The starting design is a 76-residue minibinder that lays two helices against ribosomal RNA large subunit methyltransferase H from Thermotogota.

Target sequence: MNLEIYLTGKVKTKFILEGVEQYLKWIRPYHKIKITSFPLAGSTSANRDQIKKKEGERYLKALQNEKNVVVLHERGEELSSMEFATFIKKWQNSGTRKLIFIIGGPLGFSDNVLSQNWKKLSLSRMTFTHEMALLVLLEQLYRAETINRGMIYHY

Starting binder sequence: SSSEGLLTEEEEQELFLAAMRLFLEKFRAEKSEEKQQAMLEAFQEFMKEFFEIAKAGEENQAKQLRELFAKFAAAM

The predicted pose of the binder on its target:
Amino acid sequence: MNLEIYLTGKVKTKFILEGVEQYLKWIRPYHKIKITSFPLAGSTSANRDQIKKKEGERYLKALQNEKNVVVLHERGEELSSMEFATFIKKWQNSGTRKLIFIIGGPLGFSDNVLSQNWKKLSLSRMTFTHEMALLVLLEQLYRAETINRGMIYHY
Amino acid sequence: SSSEGLLTEEEEQELFLAAMRLFLEKFRAEKSEEKQQAMLEAFQEFMKEFFEIAKAGEENQAKQLRELFAKFAAAM
Repeated sequence: MNLEIYLTGKVKTKFILEGVEQYLKWIRPYHKIKITSFPLAGSTSANRDQIKKKEGERYLKALQNEKNVVVLHERGEELSSMEFATFIKKWQNSGTRKLIFIIGGPLGFSDNVLSQNWKKLSLSRMTFTHEMALLVLLEQLYRAETINRGMIYHY
Repeated sequence: SSSEGLLTEEEEQELFLAAMRLFLEKFRAEKSEEKQQAMLEAFQEFMKEFFEIAKAGEENQAKQLRELFAKFAAAM
């Protein structure tokens, strides 16, 4: 199963980028994985709602024909690592070729993204920055793989 | 090994993985937002120092990284 991750804003913090590269190295034996970042919509004259709308429209345009989309949102369903591993395995066993995760910008997702019939999950009740959210997602994806394969890492 | 020189690439990776696993396990179990924030800050500082020490490649790197991990683990 191929994995795709979309986020708003680039990973710029050196130590976070190095951590992201480490987890990508460990995931790639098991999954083809692609990360795409969209630019921030900016705020020179735009208010919060306008920024969120512009950022949301990019997701809707990029994903207009996609059904297997997971929205990472602090008010989504929070899964344990075991439950997340089961969730990933269910998609893989269904014959799904591609599973897509989206991480919003600093202002969160627009209503038009949140209204889509896409699954909403939470990595934590605390809001992560987009950089930390990416790193945490990659760790949870790797952990899910180790759980599903009976590997030691999970413990 | 127990050498006082450099960790291998695999040993560095195992240390980073262990720290990340410990962080997430403790962070997600913690119910206090104040304590969660402190854990996040400690982990971000660990990452910053980890990659600085690993990149510097000084003679005592292995000792520095083991001490960094011990300090981080004590904060969790």

The binder's first helix runs past target Y23 and W26, across L135, V136 and E139, and on to a loop bearing M126 and F128. Its second helix covers target M132 and F15. The contacts are largely nonpolar, with a salt bridge from binder E9 to target K25 at one edge. All structures and outcomes here come from computer predictions assessed at the interface, and none is measured.

## Mutant 1: F43W

Binder F43, in the second helix, rests against target M132. With tryptophan in its place, the design scores below the start. No reliable pose emerges, so the new contacts are unknown, but the larger ring may be hard to fit between the two proteins.

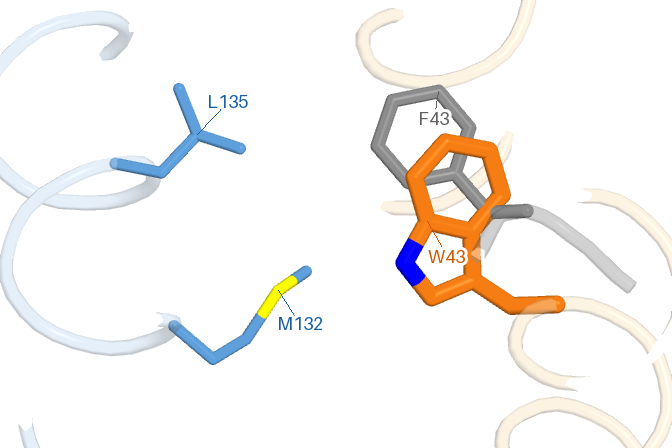
F43W near target M132 and L135, with the old side chain in gray, the new one in orange and target residues in blue. Here and below, any dashes link polar atoms that lie close in one sampled model; the text counts only contacts that most of the models share.

## Mutant 2: Q44L

Next door, binder Q44 lies against target F15. The modelled interaction gets stronger with leucine, and this becomes the best design so far. L44 keeps the F15 contact, while binder F23 now reaches target M132. A nonpolar side chain plausibly suits the aromatic surface better than an amide does.

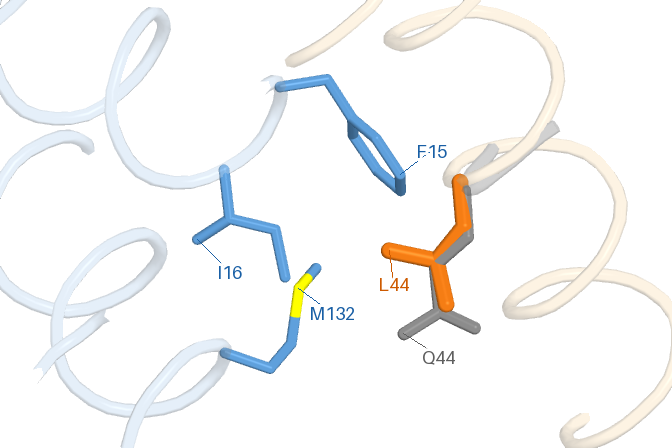
Q44L with target F15, I16 and M132.

## Mutant 3: F16E + F51P

Binder F16 touches target Y23 and W26, and binder F51 covers target E18 and G19. The pair of substitutions is predicted to destabilize the complex severely, leaving its arrangement uncertain. Either could be responsible: glutamate replaces aromatic packing with a charge, and proline removes a ring while disrupting the helix's backbone hydrogen bonds.

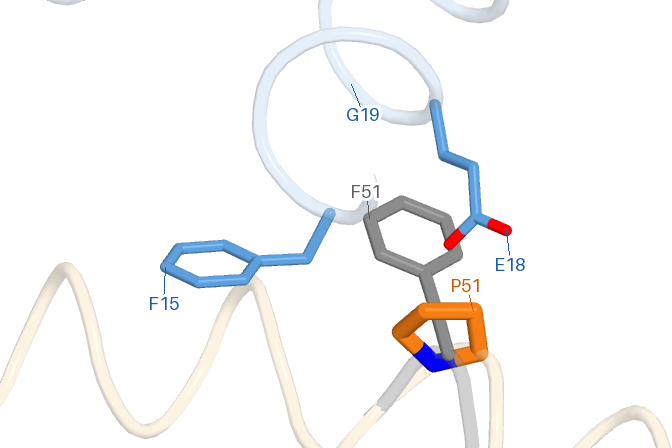
F51P, laid onto the earlier design's pose, with target F15, E18 and G19.

## Mutant 4: E9A + L17F

Binder E9 pairs with target K25, while binder L17 sits among four target aromatics, Y23, W26, Y142 and Y153. This mutant scores far below the best design so far and cannot be placed with confidence. Alanine cannot form the salt bridge, and phenylalanine may crowd the aromatic cluster, but the two effects cannot be separated.

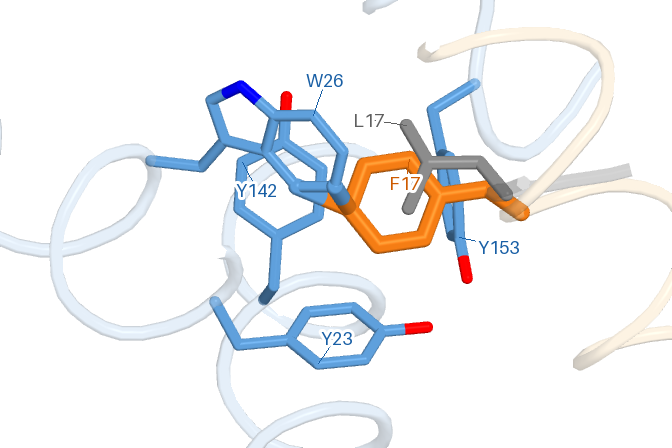
L17F among target Y23, W26, Y142 and Y153.

## Mutant 5: Q37F + K48Y

In the second helix, binder Q37 touches target M126 and binder K48 touches target F15. With aromatics at both positions, the modelled interaction gets much weaker. There is no trustworthy structure to inspect, though one or both rings may fit poorly where flexible side chains could adapt.

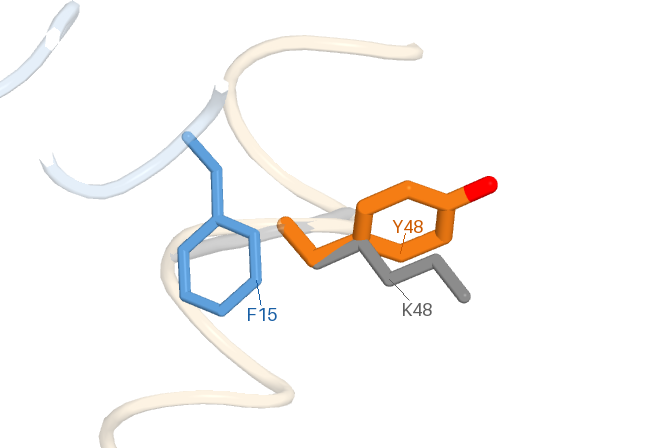
K48Y, laid onto the earlier design's pose, beside target F15.

## Mutant 6: Q13K

Binder Q13, in the first helix, lies against target W26 and hydrogen-bonds to it. Lysine is predicted to stabilize the complex greatly, and it joins L44 in the best design so far. K13 keeps the packing but loses that hydrogen bond, so the contacts alone do not explain the gain. A long, positively charged side chain may suit tryptophan's electron-rich ring.

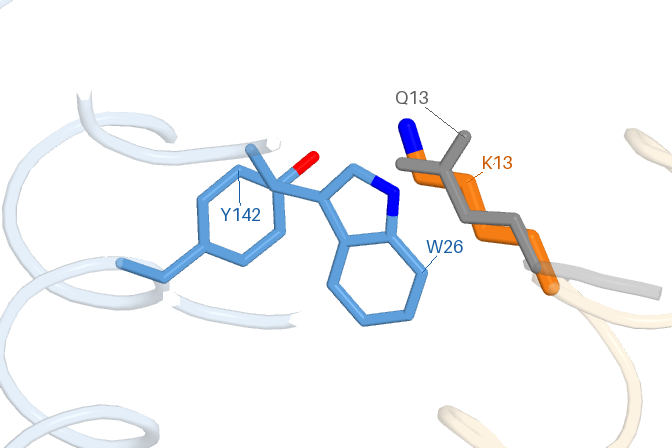
Q13K with target W26 and Y142.

## Mutant 7: K13H

This substitution swaps the binder lysine lying on target W26 for histidine. The result scores far below the best design so far, with no dependable pose. Histidine is shorter, stiffer and mostly uncharged, so it may lack both the reach of glutamine and the charge of lysine. K13 stays.

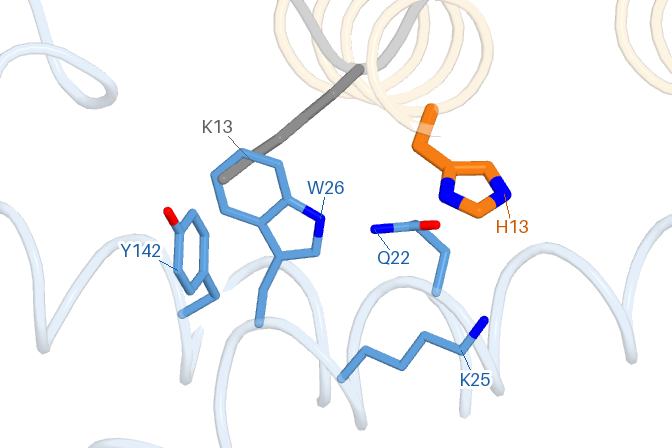
K13H with target Q22, K25, W26 and Y142.

## Mutant 8: R28W + L44K

Binder R28 hydrogen-bonds to target Q140 and the backbone of target L123. Binder L44 now touches target F15, I16 and M132. The modelled interaction gets stronger, and both substitutions are carried forward alongside K13.

W28 retains the bond to the L123 backbone and packs against Q140, as expected of a broad ring with its own hydrogen-bond donor. K44 gives up I16 but still touches F15 and M132, presumably through its hydrocarbon stem. Binder R21 also gains a hydrogen bond to the backbone of target Y153. Neither substitution can be credited alone.

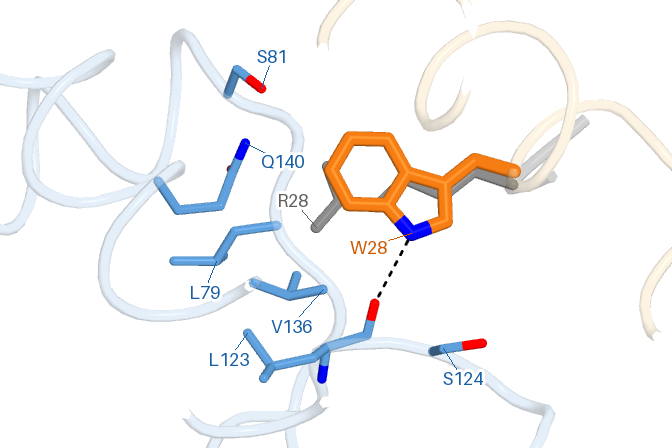
R28W with target L79, S81, L123, S124, V136 and Q140.

## Mutant 9: R21H + L40Q

Binder R21 packs against target Y153 and bonds to its backbone, while binder L40 touches target M132. The mutant scores about level with the best design so far and is not kept. H21 shifts to target R143 and Y155, bonding to the latter's backbone, and Q40 touches target F128 as well as M132. One backbone bond may stand in for another, although opposing effects of the two substitutions could also cancel.

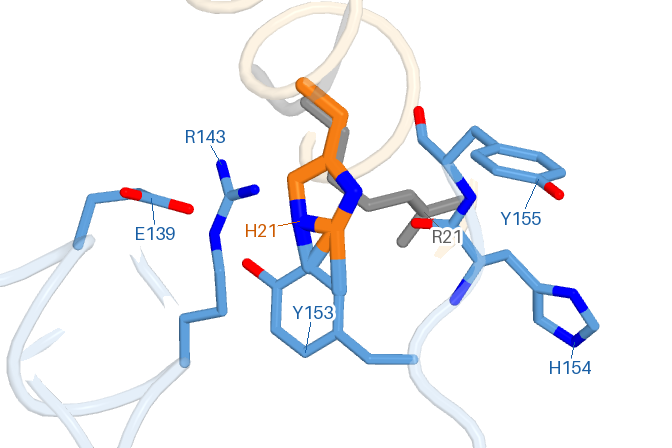
R21H with target E139, R143, Y153, H154 and Y155.

## Mutant 10: R21V + K44Y

Here the substitutions replace binder R21, on target Y153, and binder K44, on target F15 and M132. Together they are predicted to destabilize the complex substantially. V21 touches target Y153 and Y155 but makes no hydrogen bond. Y44 keeps the lysine's partners, and binder F23 gains contact with target M132. The missing backbone bond, which both arginine and histidine supply, is a plausible cause, but tyrosine's bulk could matter too.

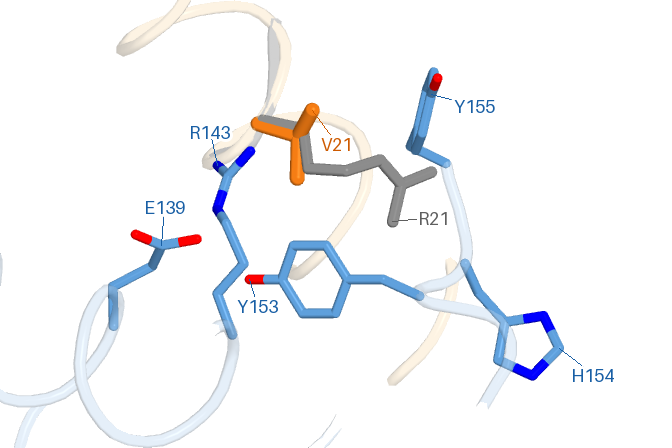
R21V with target E139, R143, Y153, H154 and Y155.

## Mutant 11: L17H

Binder L17 is surrounded by target Y23, W26, Y142 and Y153. Histidine leaves the modelled interaction essentially unchanged, so leucine is retained. H17 loses Y153 but hydrogen-bonds to Y23 and touches target E139. Nearby, binder F16 trades target W26 for G19, and binder K13 and M20 pick up target Q22 and V136, respectively. The new hydrogen bond may offset the cost of a polar ring in this cluster.

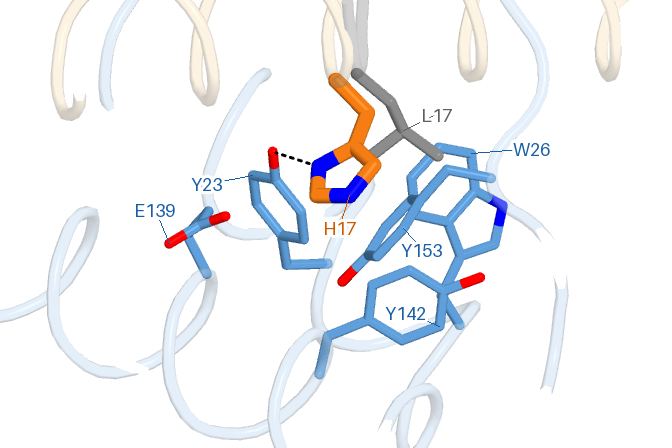
L17H with target Y23, W26, E139, Y142 and Y153.

## Mutant 12: L17K

The same binder leucine, amid the four target aromatics, now becomes lysine. This mutant scores below the best design so far. K17 touches target W26, Y142 and Y153 and hydrogen-bonds to Y142, but loses Y23. Binder F16 and M20 gain target G19 and V136, as they do with histidine. Both leucine and histidine engage Y23, so losing it, or enclosing a charge, may explain the drop.

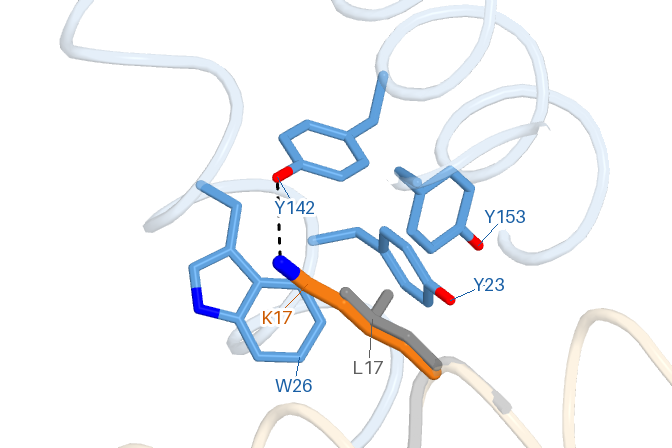
L17K with target Y23, W26, Y142 and Y153.

## Mutant 13: K48N

Binder K48 lies along target F15. With asparagine, the modelled interaction gets weaker. N48 only grazes the ring, and its binder neighbors lose contacts too: K44 with target M132, M47 with target L135, and F51 with target F15. Binder R21, F23 and F43 gain target Y155, M132 and F15, respectively, apparently without making up the difference. Asparagine is probably too short to cover F15 as lysine does.

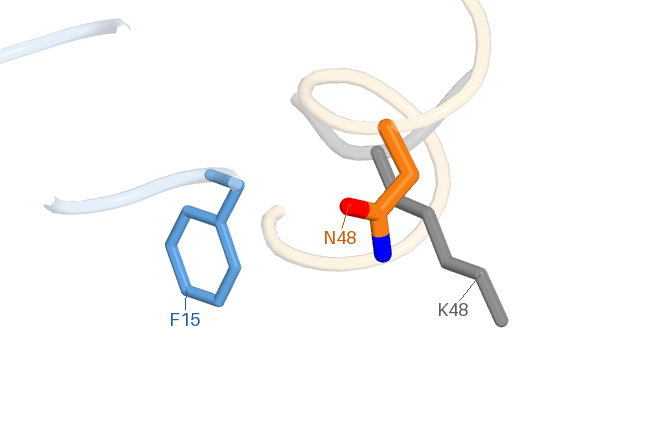
K48N beside target F15.

## Mutant 14: F27S

Near the end of the first helix, binder F27 sits against target M126 and F128. Serine is predicted to destabilize the complex sharply. S27 makes only faint contact with M126, and although binder L40 picks up both loop residues, binder W28 loses its bond to target L123 and its packing on target Q140. The phenyl ring seems both to fill this site and to help seat its neighbor.

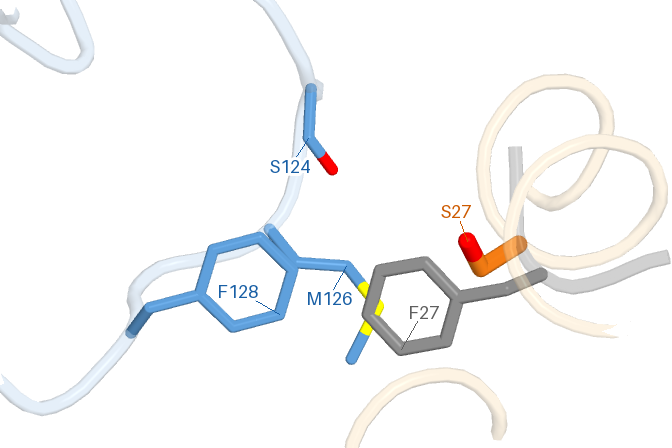
F27S with target S124, M126 and F128.

## Mutant 15: K44P

Binder K44 touches target F15 and M132 from the middle of the second helix. The proline mutant scores far below the best design so far, and its position on the target is unresolved. Proline lacks a backbone NH and probably distorts a helix that accommodates glutamine, leucine or lysine here.

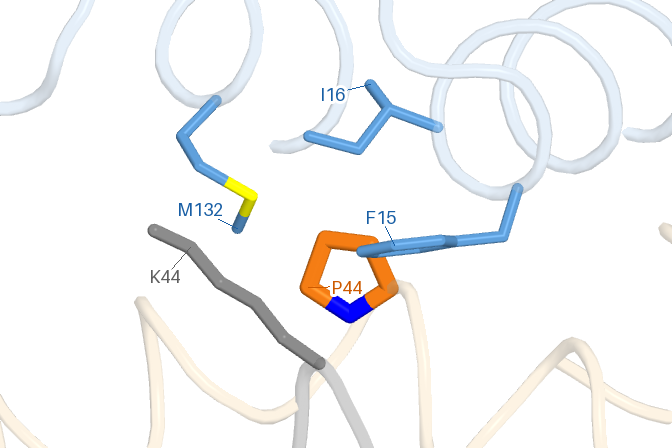
K44P, laid onto the earlier design's pose, with target F15, I16 and M132.

## Mutant 16: F27D

Aspartate replaces the binder ring that rests on target M126 and F128. The modelled interaction gets far weaker. D27 forms a salt bridge with target R125, but the loop packing disappears, W28 again loses both its contacts, and binder M20 leaves target L135. Binder K13 gains target Y142, while binder R21 gains target Y155 but approaches the like charge of target R143. As with serine, removing the ring appears to unsettle the helix end, and a salt bridge does not compensate.

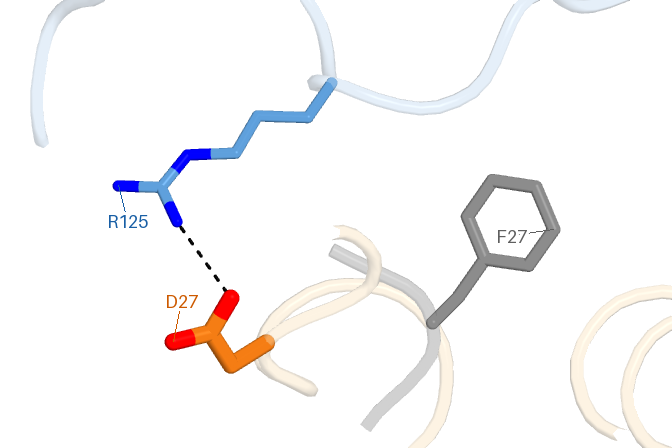
F27D near target R125, with the old binder laid onto the new pose.

## What the target wants

The best design overall is mutant 8, which differs from the start by Q13K + R28W + Q44K. It scores far above the starting design, and its interface is predicted with confidence.

Final binder sequence: SSSEGLLTEEEEKELFLAAMRLFLEKFWAEKSEEKQQAMLEAFKEFMKEFFEIAKAGEENQAKQLRELFAKFAAAM

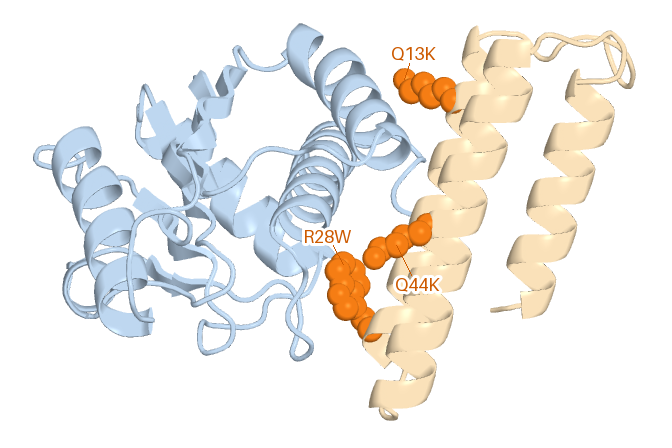
The final complex, with the target in pale blue, the binder in pale orange and side chains that differ from the start as orange spheres.

On the binder's first helix, the predictions favor lysine at 13, which in the final model packs on target W26 and hydrogen-bonds to target Y142. Position 17 suits leucine or histidine in contact with target Y23, and 27 needs a large nonpolar group such as phenylalanine against target M126 and F128. Tryptophan at 28 and a hydrogen-bonding residue at 21 fit the target backbone at L123 and around Y153, though that evidence comes from paired substitutions. Binder F16, M20 and L24 supply further nonpolar packing.

On the second helix, the predictions favor covering target F15 and M132 with F43, leucine or lysine at 44, and a long lysine at 48, supported by binder L40, M47 and F51. They argue against proline within this helix, tryptophan at 43, asparagine at 48, histidine at 13, lysine at 17, and small polar residues at 27, even when one gains a salt bridge.